The target is a bacterial glyoxalase/fosfomycin resistance/dioxygenase domain-containing protein.

Target sequence: MTSQLNPYLNFAGNTREAMGFYHRVFGGEFALTTFAKFGTTDPAIADQIMHGRLRTPTGHVLMASDLPPGTEIRRGNANTVCLSGDDADELRRWWAQLAEGGVVHVPLERQMWGDEFGQCEDRFGTPWMVNIAQQPA

Starting nanobody, numbered sequentially along the chain: QLQLVESGGGLVQAGGSMRLSCAASGTDDGIIFGWHRQAPGKQRELVAKILMRYTYYDDSVKGRFTISRDNTKNTVYLQMNSLKVEDTAVYYCAAEDEFNGEYEYWGQGTQVTVSS

This is the structural model for those sequences.
Amino acid sequence: MTSQLNPYLNFAGNTREAMGFYHRVFGGEFALTTFAKFGTTDPAIADQIMHGRLRTPTGHVLMASDLPPGTEIRRGNANTVCLSGDDADELRRWWAQLAEGGVVHVPLERQMWGDEFGQCEDRFGTPWMVNIAQQPA
Amino acid sequence: QLQLVESGGGLVQAGGSMRLSCAASGTDDGIIFGWHRQAPGKQRELVAKILMRYTYYDDSVKGRFTISRDNTKNTVYLQMNSLKVEDTAVYYCAAEDEFNGEYEYWGQGTQVTVSS
Repeated sequence: MTSQLNPYLNFAGNTREAMGFYHRVFGGEFALTTFAKFGTTDPAIADQIMHGRLRTPTGHVLMASDLPPGTEIRRGNANTVCLSGDDADELRRWWAQLAEGGVVHVPLERQMWGDEFGQCEDRFGTPWMVNIAQQPA
Repeated sequence: QLQLVESGGGLVQAGGSMRLSCAASGTDDGIIFGWHRQAPGKQRELVAKILMRYTYYDDSVKGRFTISRDNTKNTVYLQMNSLKVEDTAVYYCAAEDEFNGEYEYWGQGTQVTVSS
């Protein structure tokens, strides 16, 4: 076993829907564990997600959970999940799916430094950026 | 393929302590580990389980038993304190593959005998 760095996302009760959406975008293996599975009987939270994992086909792992009911989520602008690389078709497809129904802050377009870059919040409020490395002219 | 090997069982007097170990191979962080026990003439019952930082304990062992996982050694532990004669059983390490949910992996079992 090796150490890993994982994005860990928190939601206000809709982790099941959000992780299902990310599974449709990225593919791979996906598992959700409810609070009920670990003994919680309170009907307000028993079916909520205690821990969710998505392992993409390339081996990256995204994790998530539902916060206690009534918890305020403050995402701010200081953290963003970045998707980067040189597979332009894959990154453009991910961008289109993530941005649909969300808010585009920077459209995915070629920038002055040469790469394609975009920044959005998806329909669940998760901030994303995409950077597509370009081949030299 | 996940493989589980228990150790640490034996004879202990009531009120004593014992730690069981379960060496796991072929695993990752997405596996729910548990300890079950089967007393003579009884059905196997869940004692404790762990996933990440989350734990669950049967009411009969709460406050006395602690499940933990050492990821650097790929080992799951059951620390048993304040042991009672009714804790006498064969203890089994078990794993549930979170992604499939249908597969259960079991160790061979280790005997714990608590004498009065």

All structures and binding outcomes here are computed, not measured.

Q: The starting nanobody is our first template. Its Gly30 in CDR1 grazes target Arg53, while Tyr54 in CDR2 rests on target Phe38 and Met50, hydrogen-bonding to the latter's backbone. Is G30A+Y54F expected to enhance or reduce affinity?

A: It is expected to enhance it greatly, and becomes the template. Ala30 packs against target Arg53, and Phe54 trades the hydrogen bond for contact with target His51. Binder Arg53 now bonds to target Tyr8, and binder Glu98 replaces Asp28 as the salt-bridge partner of target Arg53. Snugger packing may explain the gain, though neither replacement can claim it alone.

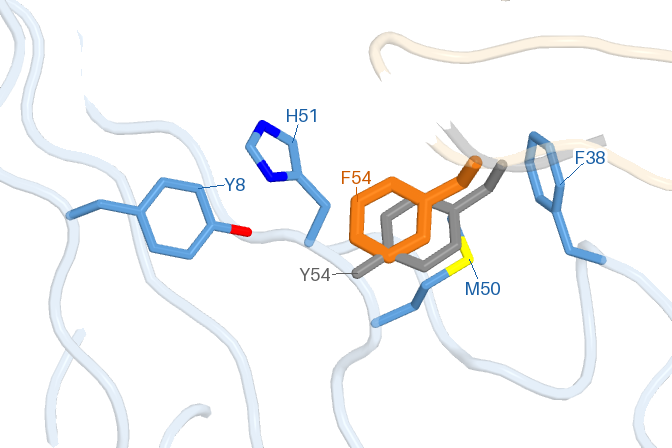
Y54F, with the old side chain gray, the new one orange, and target Tyr8, Phe38, Met50 and His51 blue. Each close-up shows one of several predicted models, with close polar atoms joined by dashes; some don't hold up in repeat predictions, and the text doesn't count them.

Q: Binder Met52 touches target His51 and Met63, and Phe99 in CDR3 lies across target Glu29, Phe30, Ala31, Arg53 and Arg55. Can M52T+F99V out-bind the template?

A: No, it is predicted to fall far short. No reliable binding pose emerges, perhaps because short, branched side chains cannot cover these strands.

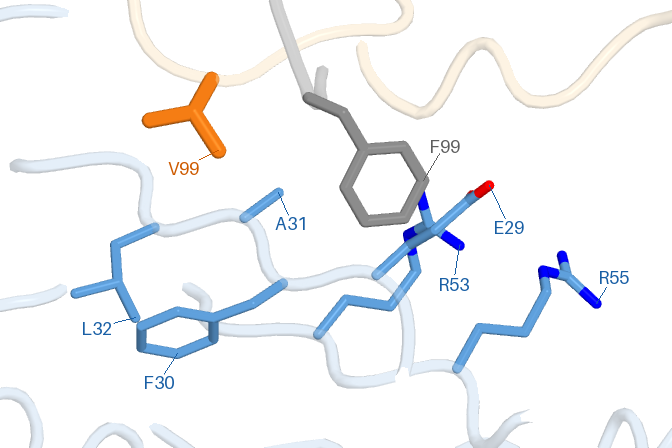
F99V beside target Glu29, Phe30, Ala31, Arg53 and Arg55.

Q: In CDR2, Ile50 brushes target Phe38, and binder Arg53 hydrogen-bonds to target Tyr8. What would you expect from I50V+R53L?

A: Expect much weaker binding. The nanobody cannot be placed with confidence, which these modest contacts do not readily explain.

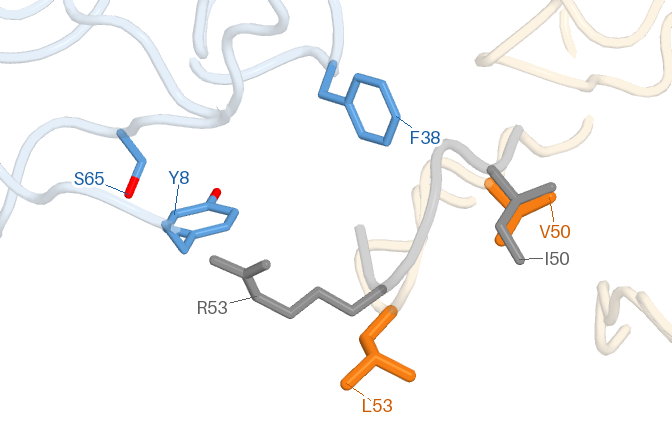
I50V+R53L with target Tyr8, Phe38 and Ser65.

Q: Thr55 in CDR2 and Gly101 in CDR3 only skim target Phe38 and Lys37, respectively. Is T55F+G101Q expected to raise or lower affinity?

A: It is expected to raise it, and both replacements join the template. Phe55 still hardly meets the target, but Gln101 hydrogen-bonds to target Thr33. Its amide, offering a reach that glycine lacks, seems the likelier contributor.

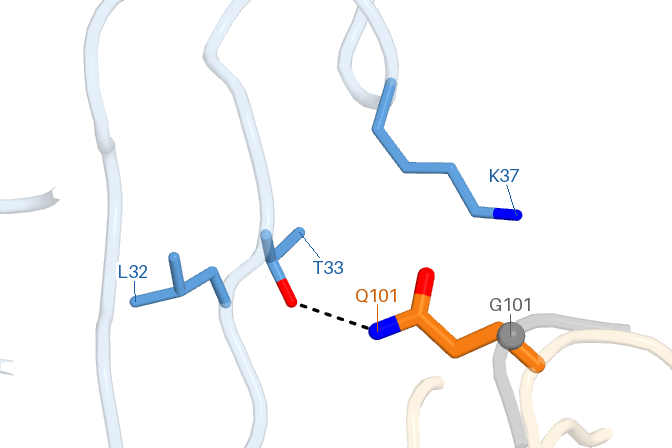
G101Q near target Leu32, Thr33 and Lys37.

Q: Asp28 in CDR1 forms a salt bridge with target Arg55, as Glu96 in CDR3 does with target Lys37. Can D28W+E96Y out-bind the template?

A: No, its computed binding is far weaker. Neither aromatic finds a steady contact, and binder Leu51 leaves target Thr33. The rings probably cannot substitute for acids opposite these positive charges.

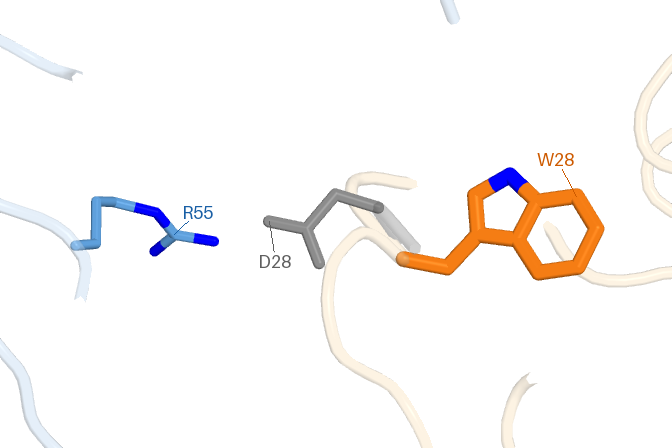
D28W with target Arg55.

Q: Again, binder Asp28 pairs with target Arg55, and binder Met52 sits against target His51 and Met63. What would you expect from D28L+M52E?

A: Expect weaker binding. Leu28 has no lasting partner, while Glu52 keeps target His51, loses Met63 and bridges to target Arg53. Binder Asp29 loses its own bridge to that arginine, so the acids may compete. Binder Phe54 also slips off target Phe38.

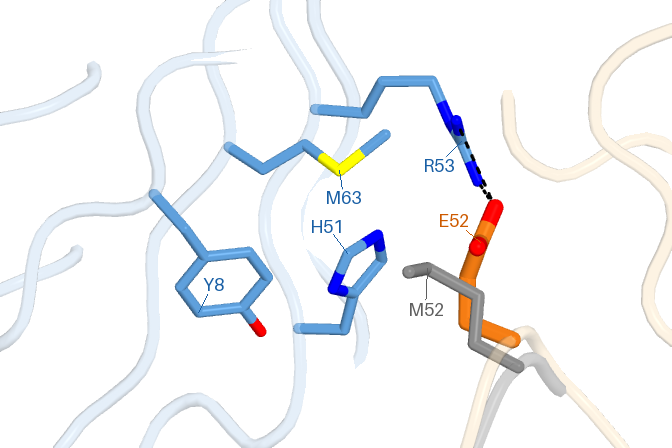
M52E among target Tyr8, His51, Arg53 and Met63.

Q: Binder Asp29 touches target Met1 and bridges to target Arg53 and Arg55, while Tyr56 in CDR2 covers target Phe38 and Gly39. Is D29E+Y56H expected to enhance or reduce affinity?

A: It is expected to reduce it. Glu29 keeps only target Arg53, although His56 retains the packing and adds a hydrogen bond to target Phe38's backbone. Binder Phe54 again loses target Phe38, which may contribute.

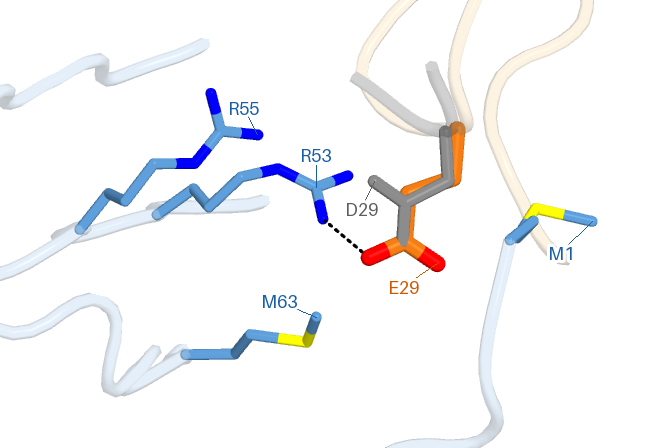
D29E beside target Met1, Arg53, Arg55 and Met63.

Q: Take the same Asp29, with its two salt bridges, and binder Phe55, at the fringe of target Phe38. Can D29E+F55T out-bind the template?

A: No, the prediction is roughly a tie, so the template stays. Glu29 merely grazes target Gln4 and Arg53, and Thr55 remains peripheral. This suggests that neither those bridges nor the ring at position 55 is indispensable.

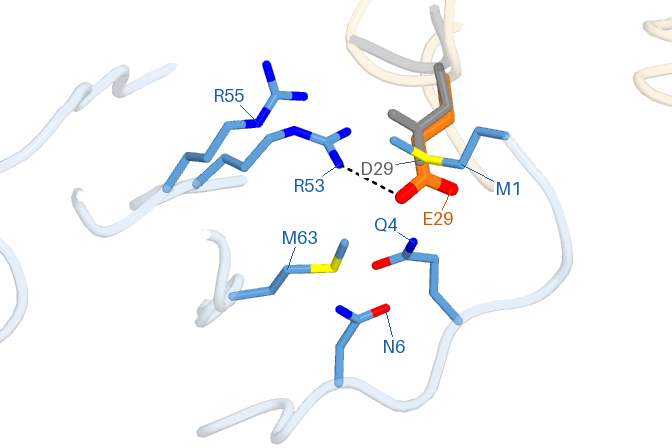
D29E with target Met1, Gln4, Arg53 and Arg55.

Q: Binder Ala30 leans on target Arg53, and binder Glu96 pairs with target Lys37. What would you expect from A30Q+E96Y?

A: Expect much weaker binding. Gln30 keeps its packing and adds a backbone hydrogen bond to target Arg53, but Tyr96 holds nothing steadily. Binder Glu98 picks up target Thr33 and Lys37, while binder Asp29 loses its bridge to target Arg53. Both steps containing E96Y fare badly, implicating that replacement without isolating it.

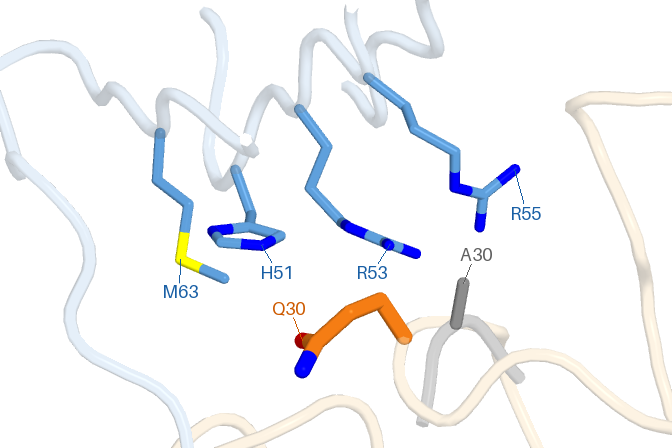
A30Q near target His51, Arg53, Arg55 and Met63.

Q: Now pair binder Ala30, against target Arg53, with binder Tyr56, over target Phe38 and Gly39. Is A30N+Y56G expected to raise or lower affinity?

A: It is expected to do neither, and the template stands. Asn30 keeps the arginine contact, while Gly56 scarcely reaches target Phe38. The binder also loses Asp28's bridge, Leu51's contact with target Thr33 and the hydrogen bond to target Tyr8. These and the tyrosine ring appear expendable, unless Asn30 compensates.

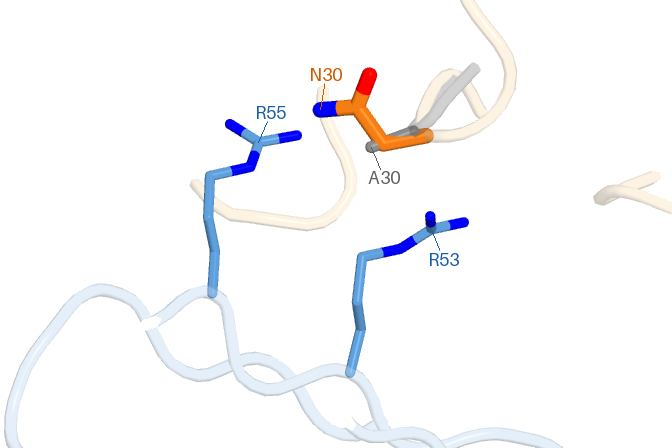
A30N beside target Arg53 and Arg55.

Q: Lys49 in CDR2 touches target Phe38 and bonds to target Lys37's backbone, despite their like charges. Glu98 in CDR3 meets target Ala31 and bridges to target Arg53. Can K49D+E98L out-bind the template?

A: No, it is modelled to fall far short. Asp49 keeps only target Phe38, Leu98 makes glancing contacts, and binder Gln101 loses target Thr33. The lost polar bonds probably outweigh any relief from repulsion.

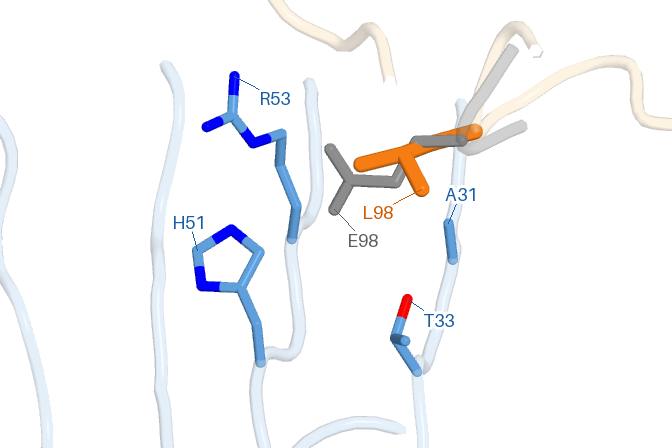
E98L among target Ala31, Thr33, His51 and Arg53.

Q: Ile32 in CDR1 and Tyr56 in CDR2 both contact target Phe38, the tyrosine also reaching target Gly39. What would you expect from I32Q+Y56M?

A: Expect weaker binding. Both new residues keep those contacts, so the cause is unclear. Although some contacts appear elsewhere, binder Asp28, Asp29 and Ala30 each lose one with a target arginine, hinting at a disturbed CDR1.

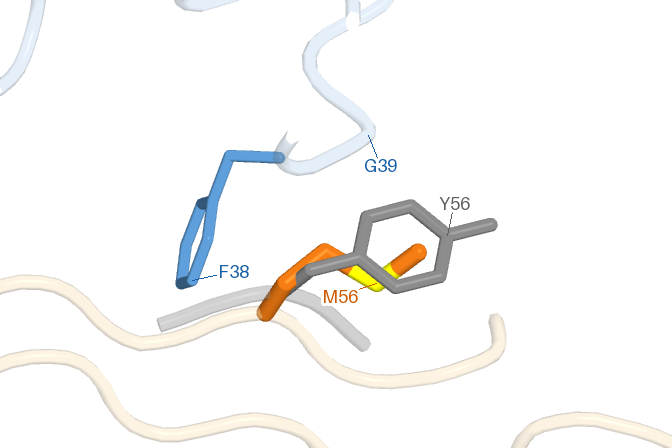
Y56M with target Phe38 and Gly39.

Q: Leu51 in CDR2 nestles among target Thr33, Phe38 and His51, and binder Asp29 engages target Met1, Arg53 and Arg55. Is D29V+L51Q expected to enhance or reduce affinity?

A: It is expected to reduce it sharply, leaving no credible pose. Putting a polar amide in leucine's packed site may be costly, though the lost acid could contribute.

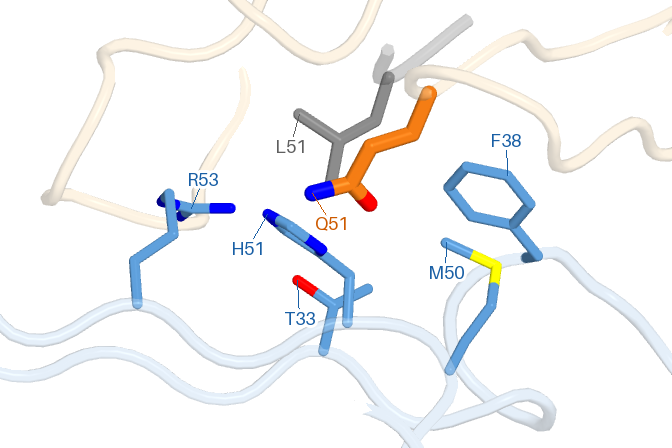
L51Q amid target Thr33, Phe38, Met50 and His51.

Q: Binder Leu51 and Phe54 share target Phe38 and His51, with Phe54 also touching target Met50. Can L51Q+F54L out-bind the template?

A: No, predicted binding is far weaker, again without a dependable pose. Gln51 is the common suspect, but removing the aromatic ring may also weaken this hydrophobic cluster.

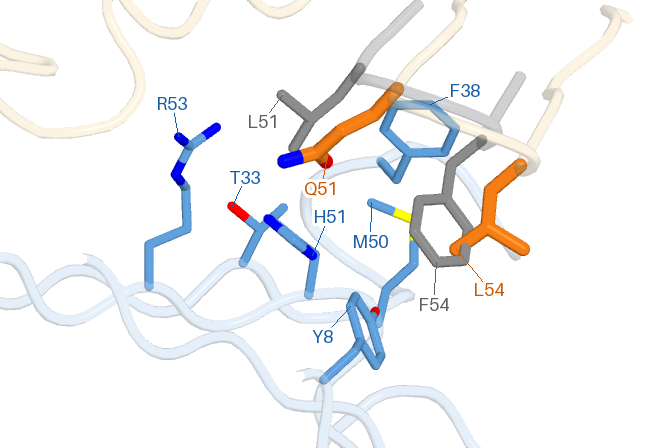
L51Q+F54L with target Thr33, Phe38, Met50 and His51.

Q: Return to binder Asp29, paired with target Arg53 and Arg55, and binder Leu51, against target Thr33, Phe38 and His51. What would you expect from D29S+L51Y?

A: Expect much weaker binding. Ser29 makes no stable contact, Tyr51 keeps only target Phe38 and His51, and binder Asp28 and Ala30 lose their arginine partners. Tyrosine may be too bulky here, though the two effects cannot be separated.

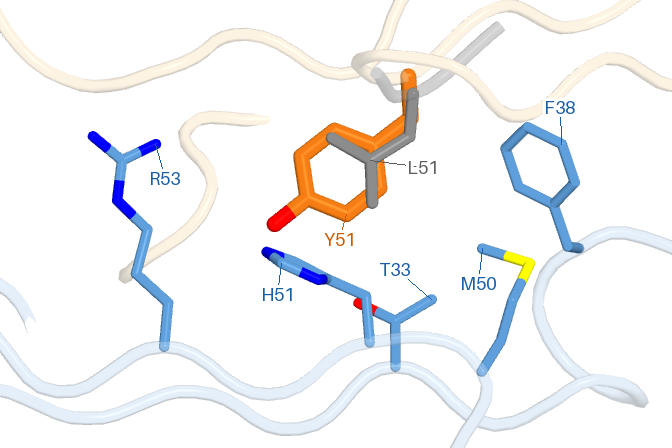
L51Y beside target Thr33, Phe38, Met50 and His51.

The best design carries G30A+Y54F+T55F+G101Q. It is predicted to bind far better than the starting nanobody, with moderate confidence in the modelled interface.

Final sequence: QLQLVESGGGLVQAGGSMRLSCAASGTDDAIIFGWHRQAPGKQRELVAKILMRFFYYDDSVKGRFTISRDNTKNTVYLQMNSLKVEDTAVYYCAAEDEFNQEYEYWGQGTQVTVSS

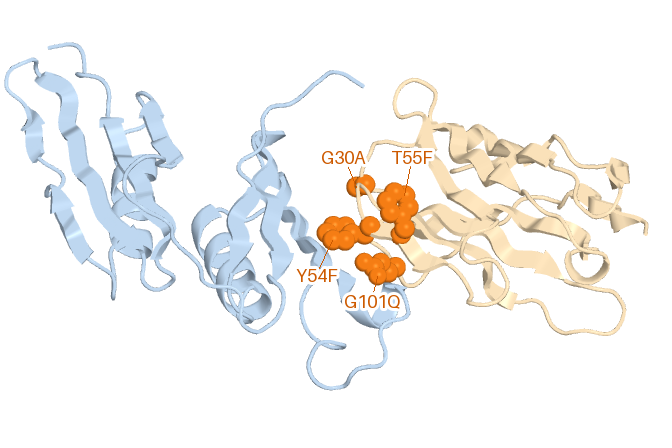
The final complex, with the target pale blue, the binder pale orange and the side chains that differ from the start as orange spheres.

So what does this target want? The predictions favor hydrophobic CDR2 side chains, Leu51, Met52 and Phe54, against target Phe38, Met50, His51 and Met63, with the binder's aromatic Phe99 across the strands. They favor acids opposite positive charges, especially binder Glu96 at target Lys37 and binder Glu98 at target Arg53. Alanine serves at binder position 30, as apparently does asparagine, while the long polar side chains of binder Lys49 and Gln101 supply hydrogen bonds. Binder positions 55 and 56 look less critical, though not every change is harmless.

Because the replacements come in pairs, these preferences remain inferences. The predictions argue against polar or oversized residues at binder position 51, shrinking Met52 and Phe99, combining I50V with R53L, and trading the CDR3 acids at 96 and 98 for hydrophobic side chains.